# Shaping a minibinder for a DUF4440 domain-containing protein

The target is a DUF4440 domain-containing protein.

Target sequence: MKIKNFFSQIIILLILLSPVKSTTLSEFEITKQLIWNKEIKIYKSRAESGLNYYINNTSQNYIGWPPGLEKPMGYDQLKLNQTKITFPNSEKIQLFFDNIVIEDNTAIIYYHTHRTVLPNGNKVNQRYHICHVWSKNKKNEWKLLGAMGRLVNSS

Starting binder sequence: MTEEELDRRADALADRYDAAVERGESDLAIIRLSVALQNEMRELMREAGYDLTDNEVWSLLAYLIVAKR

This is the structural model for those sequences.
Amino acid sequence: MKIKNFFSQIIILLILLSPVKSTTLSEFEITKQLIWNKEIKIYKSRAESGLNYYINNTSQNYIGWPPGLEKPMGYDQLKLNQTKITFPNSEKIQLFFDNIVIEDNTAIIYYHTHRTVLPNGNKVNQRYHICHVWSKNKKNEWKLLGAMGRLVNSS
Amino acid sequence: MTEEELDRRADALADRYDAAVERGESDLAIIRLSVALQNEMRELMREAGYDLTDNEVWSLLAYLIVAKR
Repeated sequence: MKIKNFFSQIIILLILLSPVKSTTLSEFEITKQLIWNKEIKIYKSRAESGLNYYINNTSQNYIGWPPGLEKPMGYDQLKLNQTKITFPNSEKIQLFFDNIVIEDNTAIIYYHTHRTVLPNGNKVNQRYHICHVWSKNKKNEWKLLGAMGRLVNSS
Repeated sequence: MTEEELDRRADALADRYDAAVERGESDLAIIRLSVALQNEMRELMREAGYDLTDNEVWSLLAYLIVAKR
């Protein structure tokens, strides 16, 4: 049951009256949707093409700090990691939006993920809290500039 | 509405997203589609008895899209 499984993974279920949404898209809403769609594509593409979409949407000045690394890693390490990935693979990851802040050319997005199947097909229960920093470059392209992840639990 | 009917209708929303991406539609077209799909998901879930927050609607649609590989 996809819908019931989705609800079982939400820590807090809030029942709120939703405001009537405007059909006009603000610049904030356009940017918010753009960045969330890029995050969706990053994760959807992992099993099909590894990190290609991620790399193509990441700044050369990128520095991130994945869980388990003693020190942050840069863009060159991200490209090197791509050479080590076998794809297509069996990885399954679910995304859960939490929040976003957008100021000028900077966006900071917060979400959490749940990996249930590893690339090798083994079942797992890995949950992460993710913070990504996106920056708009001179070409008006939003590129990932920074990242930090925290492992919440693992099985 | 049955759980099976809810699942089928929710899957159809995610399928529309996947089809638009497969057709190579522009970023702006995908953004506009995403907003429409989020609104449709909210209404579908209301029919099923759920009153979702914006975060929950976004997460549910992403969940279905990413799960389809």

All structures and binding effects described here are inferred by computation, not observed in experiments.

## Round 1: E3D

When you put E3D into the binder, predicted affinity for the target holds about level. On helix 1, aspartate lies against the target's M1 and K4 and forms a salt bridge with K4, just as glutamate does. The shorter acid appears to reach far enough. The starting design remains the running best.

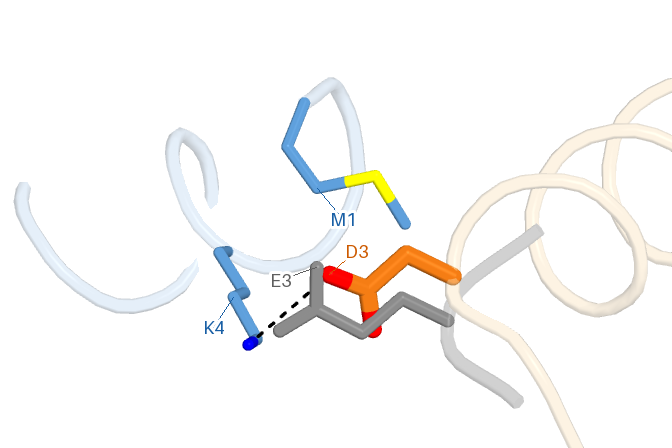
E3D beside target M1 and K4, with the old side chain in gray, the new one in orange and target residues in blue. Only one of the repeated predictions is pictured each time, with dashes for its possible hydrogen bonds; some don't hold up in repeat predictions, and the text doesn't count them.

## Round 2: E56R

The E56R swap sharply reduces predicted affinity and is dropped. E56, on helix 3, only grazes the target's F6, I10 and I12, yet with arginine the binder cannot be placed reliably. The swap reverses a charge and adds length, but such faint contacts do not explain so large a loss.

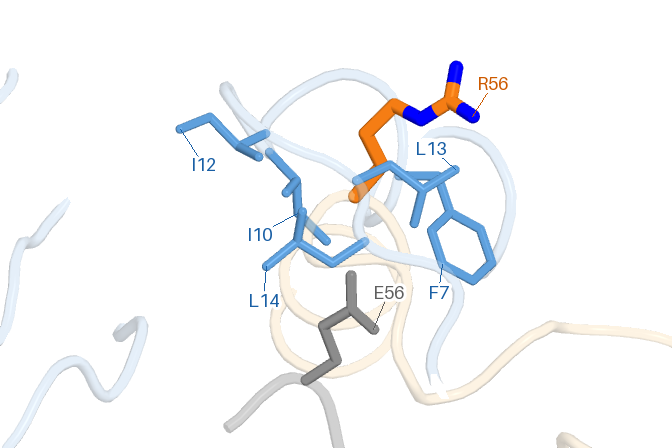
E56R with target F7, I10, I12, L13 and L14.

## Round 3: Y17E

If Y17E is made, the binder is expected to bind about equally well. The helix 1 tyrosine rests on target N37 and hydrogen-bonds to it, whereas glutamate scarcely reaches it. Elsewhere, binder S34 gains contact with target Q33, while binder D27 leaves target L34 and binder I65 loses its backbone bond to target K44. The tyrosine seems dispensable, but the running best is unchanged.

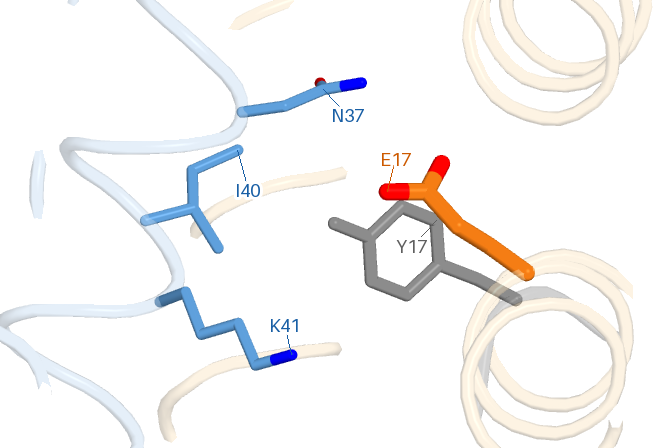
Y17E with target N37, I40 and K41.

## Round 4: D11E/N55V/Y63L

When you put D11E/N55V/Y63L into the binder, modelled affinity falls steeply, and no dependable pose emerges. In the running best, D11 on helix 1 pairs with target K2. On helix 3, N55 hydrogen-bonds to the backbone of target D98, and Y63 to that of target K2. Valine and leucine cannot make these side-chain bonds, a plausible cost, though no single swap can be blamed. None is kept.

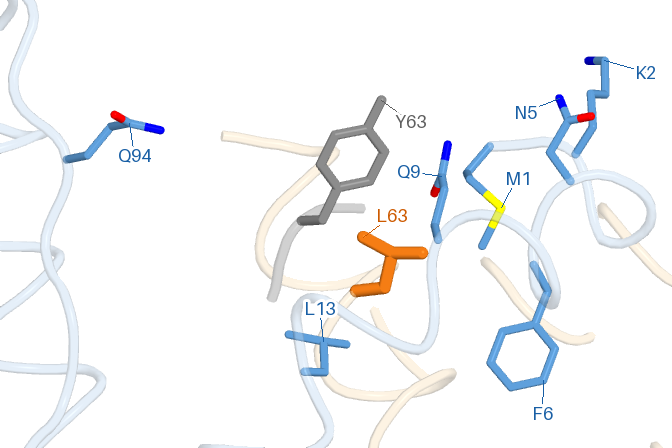
Y63L among target residues including K2, F6 and Q94.

## Round 5: V66Y

The V66Y swap greatly reduces computed affinity and is set aside. V66, late in helix 3, lightly brushes the target's I40, Y43, K44, I93 and L95. The variant has no trustworthy pose, so the cause is uncertain, but a site with so many near neighbors may lack room for an aromatic ring.

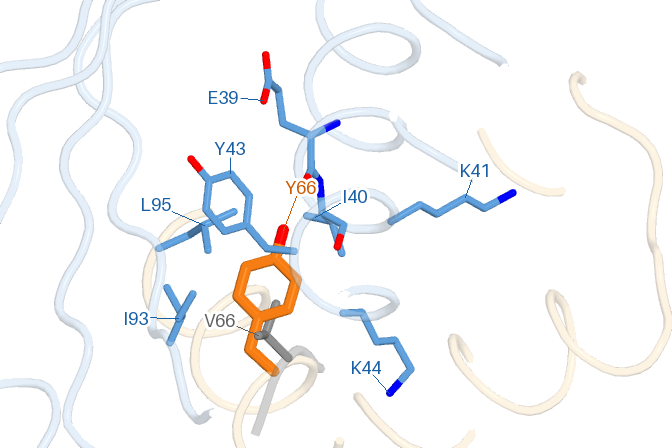
V66Y among target residues including I40, Y43, K44, I93 and L95.

## Round 6: S59A

If S59A is made, the binder is predicted to bind far worse, with no well-defined placement. S59 on helix 3 sits against target F6 and F96 and hydrogen-bonds to the backbone of target F97. Alanine removes only the hydroxyl, which suggests that this bond helps fasten the helix to the target's strand. Serine stays.

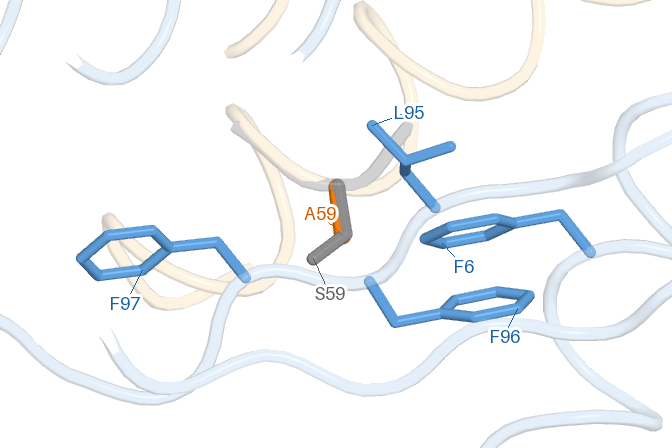
S59A with target F6, L95, F96 and F97.

## Round 7: W58F/S59A/L64T

When you put W58F/S59A/L64T into helix 3, predicted affinity drops a long way. F58 keeps the tryptophan's target partners, K32, Q33, W36 and F97. A59, however, loses target F96 and the bond to F97, and T64 leaves target K2. Binder N55 trades target F97 and D98 for a bond to K32, while binder Y63 picks up target F96. A loosened hold on the strand would fit round 6, although the other swaps may contribute. All three are discarded.

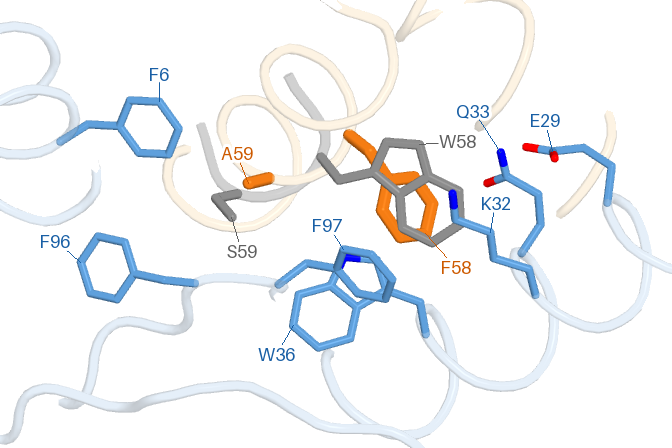
W58F and S59A with target residues including K32, W36, F96 and F97.

## Round 8: S34D

The S34D swap reduces modelled affinity and is not retained. At this helix 2 position, aspartate preserves the serine's hydrogen bond to target N37, but neighboring binder V35 loses contact with target Q33. The bond alone is apparently not enough, perhaps because a larger, charged group is costly to shield from water.

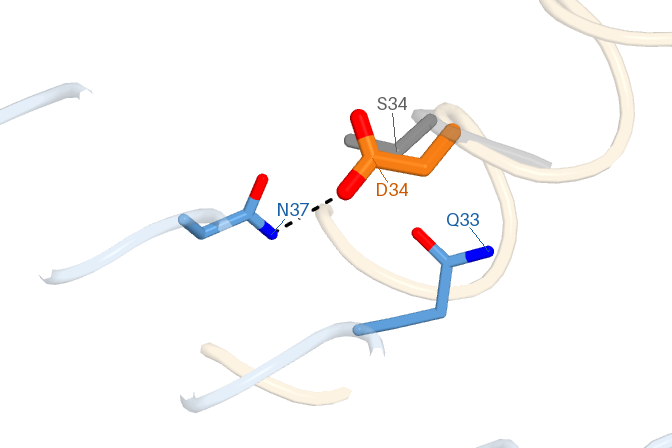
S34D with target Q33 and N37.

## Round 9: R46K/S59G/A62L

If R46K/S59G/A62L is made, binding is expected to be much weaker, and the pose becomes uncertain. R46 on helix 2 only skims target S18, so the helix 3 swaps are likelier causes. Glycine removes the S59 hydroxyl and tends to destabilize helices, while leucine adds bulk where A62 already meets target W36 and I40. Their effects cannot be separated, and the running best stands.

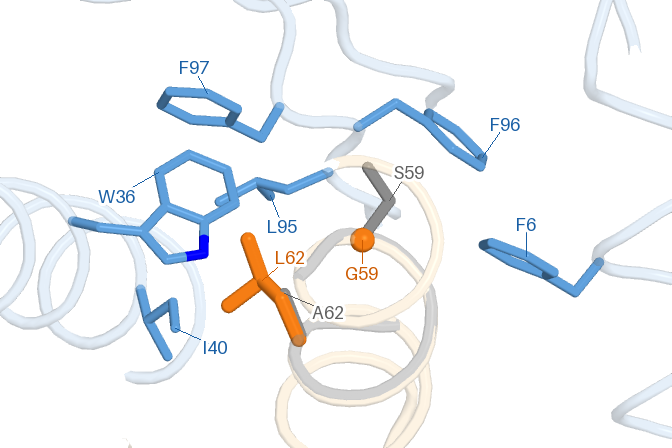
S59G and A62L with target residues including W36, I40, F96 and F97.

## Round 10: S34V

When you put S34V into the binder, computed affinity falls heavily. Valine gives up the hydrogen bond to target N37 and hardly meets target Q33. Binder D27 also loses target L34, and binder W58 loses target Q33 and W36. Together with round 8, this points to a small, neutral, hydrogen-bonding side chain here. Serine is kept.

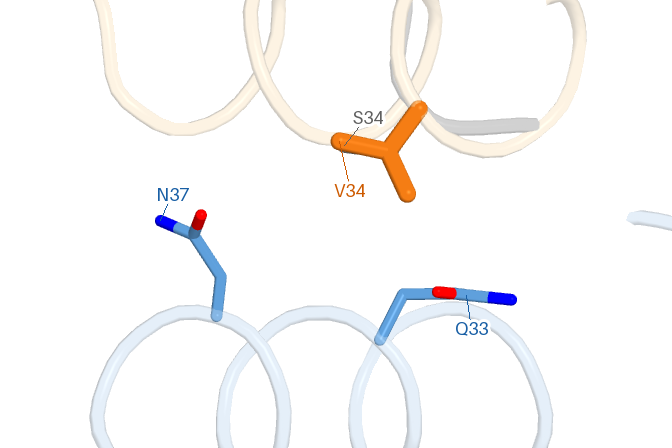
S34V with target Q33 and N37.

## Round 11: S59T

The S59T swap strongly reduces predicted affinity, leaving no reliable pose, and is dropped. Threonine still has a hydroxyl to offer the backbone of target F97, but its extra methyl group may crowd the site or turn that hydroxyl away. Since alanine also fares badly, the position seems to need both the hydroxyl and the slim shape of serine.

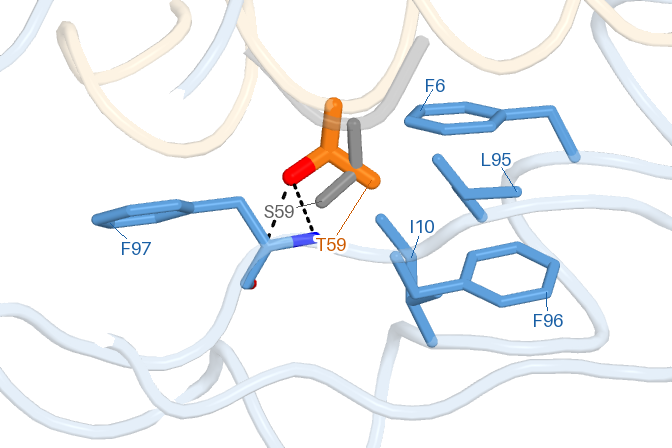
S59T with target F6, I10, L95, F96 and F97.

## Round 12: D27E

If D27E is made, the binder is predicted to bind better. On helix 2, both acids lie against target L34. Binder S34 gains contact with target Q33, while binder Y17 loses its bond to target N37. These shifts do not clearly explain the gain, though glutamate's longer reach and greater preference for helices may help. D27E enters the running best.

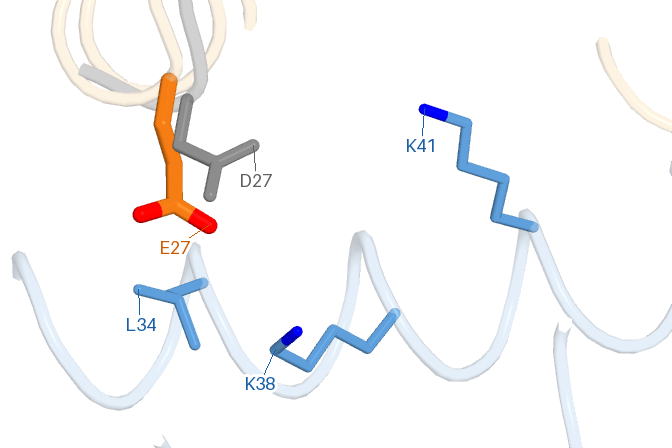
D27E with target L34, K38 and K41.

## Round 13: R69F

When you put R69F into the binder, expected affinity stays about the same. In the starting design this terminal arginine touches target A47 and bonds to the backbone of target E91, but in the running best it has no lasting partner. Phenylalanine finds none either, which probably accounts for the indifference. Arginine remains.

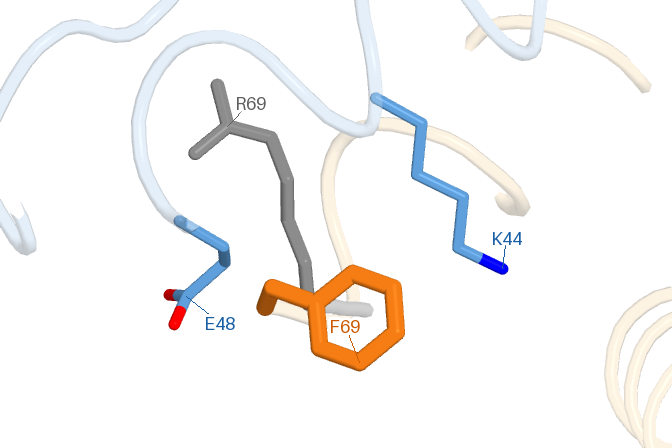
R69F with target K44 and E48.

## Round 14: I30V

The I30V swap enhances predicted affinity. This binder position on helix 2 makes only glancing contact with target N37, both before and after the side chain is shortened by a carbon, so the contacts offer no explanation. I30V joins D27E in the running best.

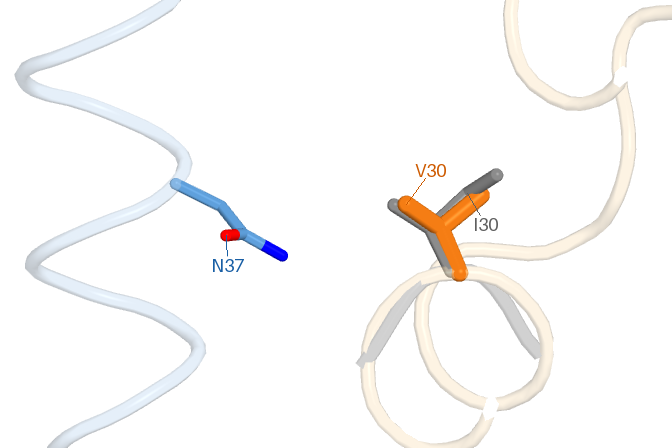
Binder I30V with target N37.

## Round 15: L28E/W58M/A67N

If L28E/W58M/A67N is made, the binder is expected to bind far better. On helix 3, M58 keeps contact with target K32, W36 and F97, gives up Q33, and adds a hydrogen bond from its own backbone to W36. N67 bonds to the backbone of target I93, where alanine has no steady partner, and binder V66 now settles on target I40. Position 28 on helix 2 has no lasting target contact in either form.

Flexible methionine may let helix 3 seat more closely while asparagine secures its end, but no variant isolates either effect. All three swaps pass into the running best.

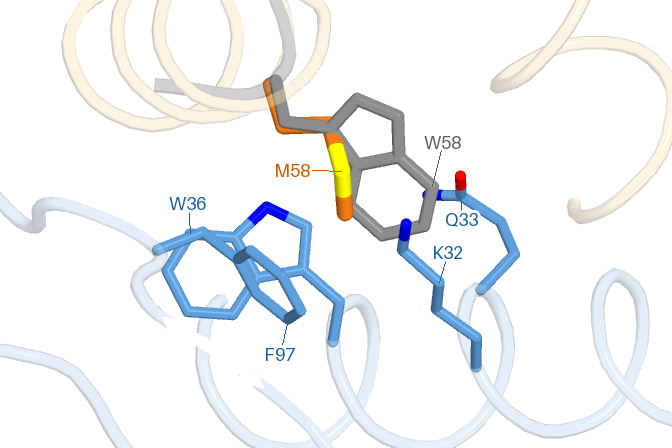
W58M with target K32, Q33, W36 and F97.

## Round 16: N67D

When you put N67D into the binder, modelled affinity roughly holds. Aspartate exchanges the bond to the backbone of target I93 for a salt bridge with target K92. The pose shifts, and binder V66 gains contact with target K44. One polar link seems to compensate for the other, and the running best keeps N67.

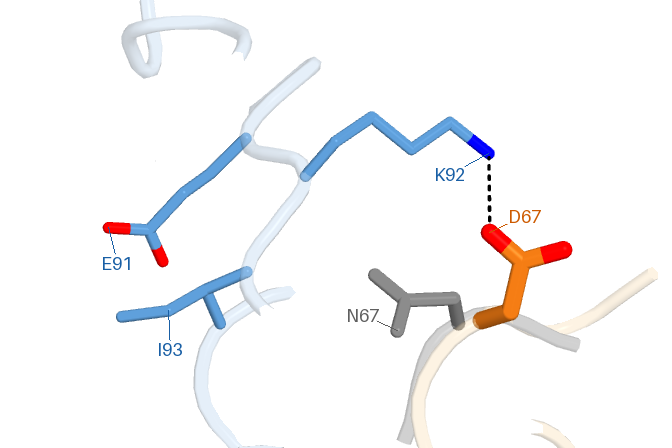
N67D with target E91, K92 and I93.

## Round 17: D18S/M58F/N67H

The D18S/M58F/N67H combination reduces predicted affinity by a wide margin. On helix 1, S18 loses the salt bridge with target K44. H67 leans on target K92 instead of bonding to I93. F58 retains the methionine's contacts, yet binder V35 parts from target Q33 and binder V66 from target I40. The lost polar links and the rigid ring could each contribute. None of the swaps is carried forward.

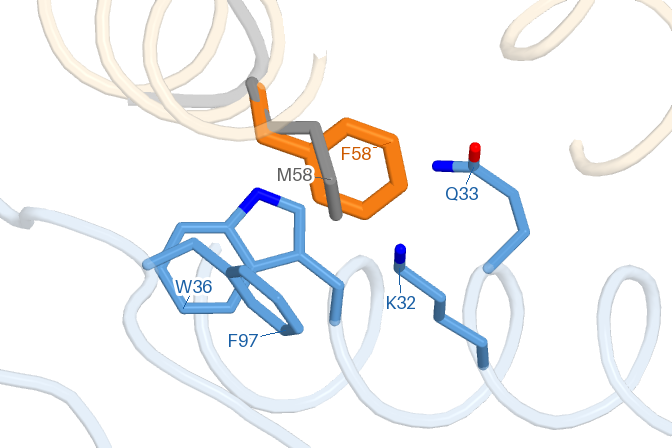
M58F with target K32, Q33, W36 and F97.

## The final design

The best design is that of round 15, which carries D27E/L28E/I30V/W58M/A67N. It is predicted to bind far better than the start, and its interface is modelled with confidence.

Final binder sequence: MTEEELDRRADALADRYDAAVERGESEEAVIRLSVALQNEMRELMREAGYDLTDNEVMSLLAYLIVNKR

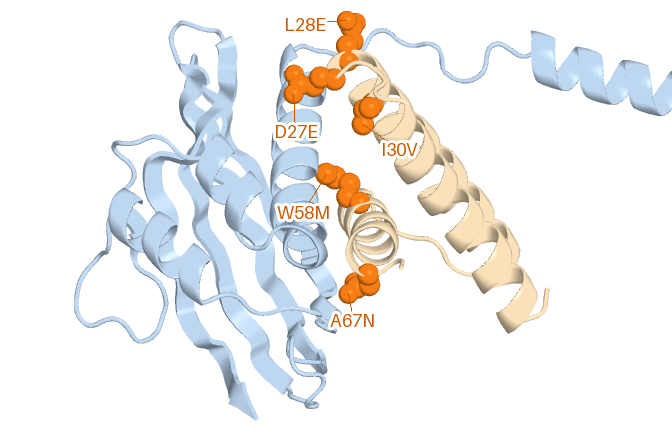
The whole final complex, with the target in pale blue, the binder in pale orange and side chains that differ from the start as orange spheres.

## What this target wants from a binder

The predictions favor two small polar anchors: binder S59, bonded to the backbone of target F97, and binder S34, bonded to target N37. Every replacement tried at either serine lowers predicted affinity, even those able to hydrogen-bond.

Along binder helix 3, the favored design places nonpolar side chains of modest size, M58, A62, I65 and V66, against the target surface formed by W36, I40, Y43 and F97. Polar groups flank this patch. Binder N55 bonds to the backbone of target D98, binder position 67 serves about equally as asparagine or aspartate, and binder D18 pairs with target K44. The support for M58, A62, N55 and D18 comes only from combined swaps, and I65 is untested. On helix 2, the predictions prefer E27 and V30, for reasons the contacts leave open.

They count against tyrosine at binder position 66, arginine at 56, and changes that strip hydrogen bonds from the target's strand around F97. Binder positions 3, 17 and 69 tolerate the swaps tried, with no predicted gain.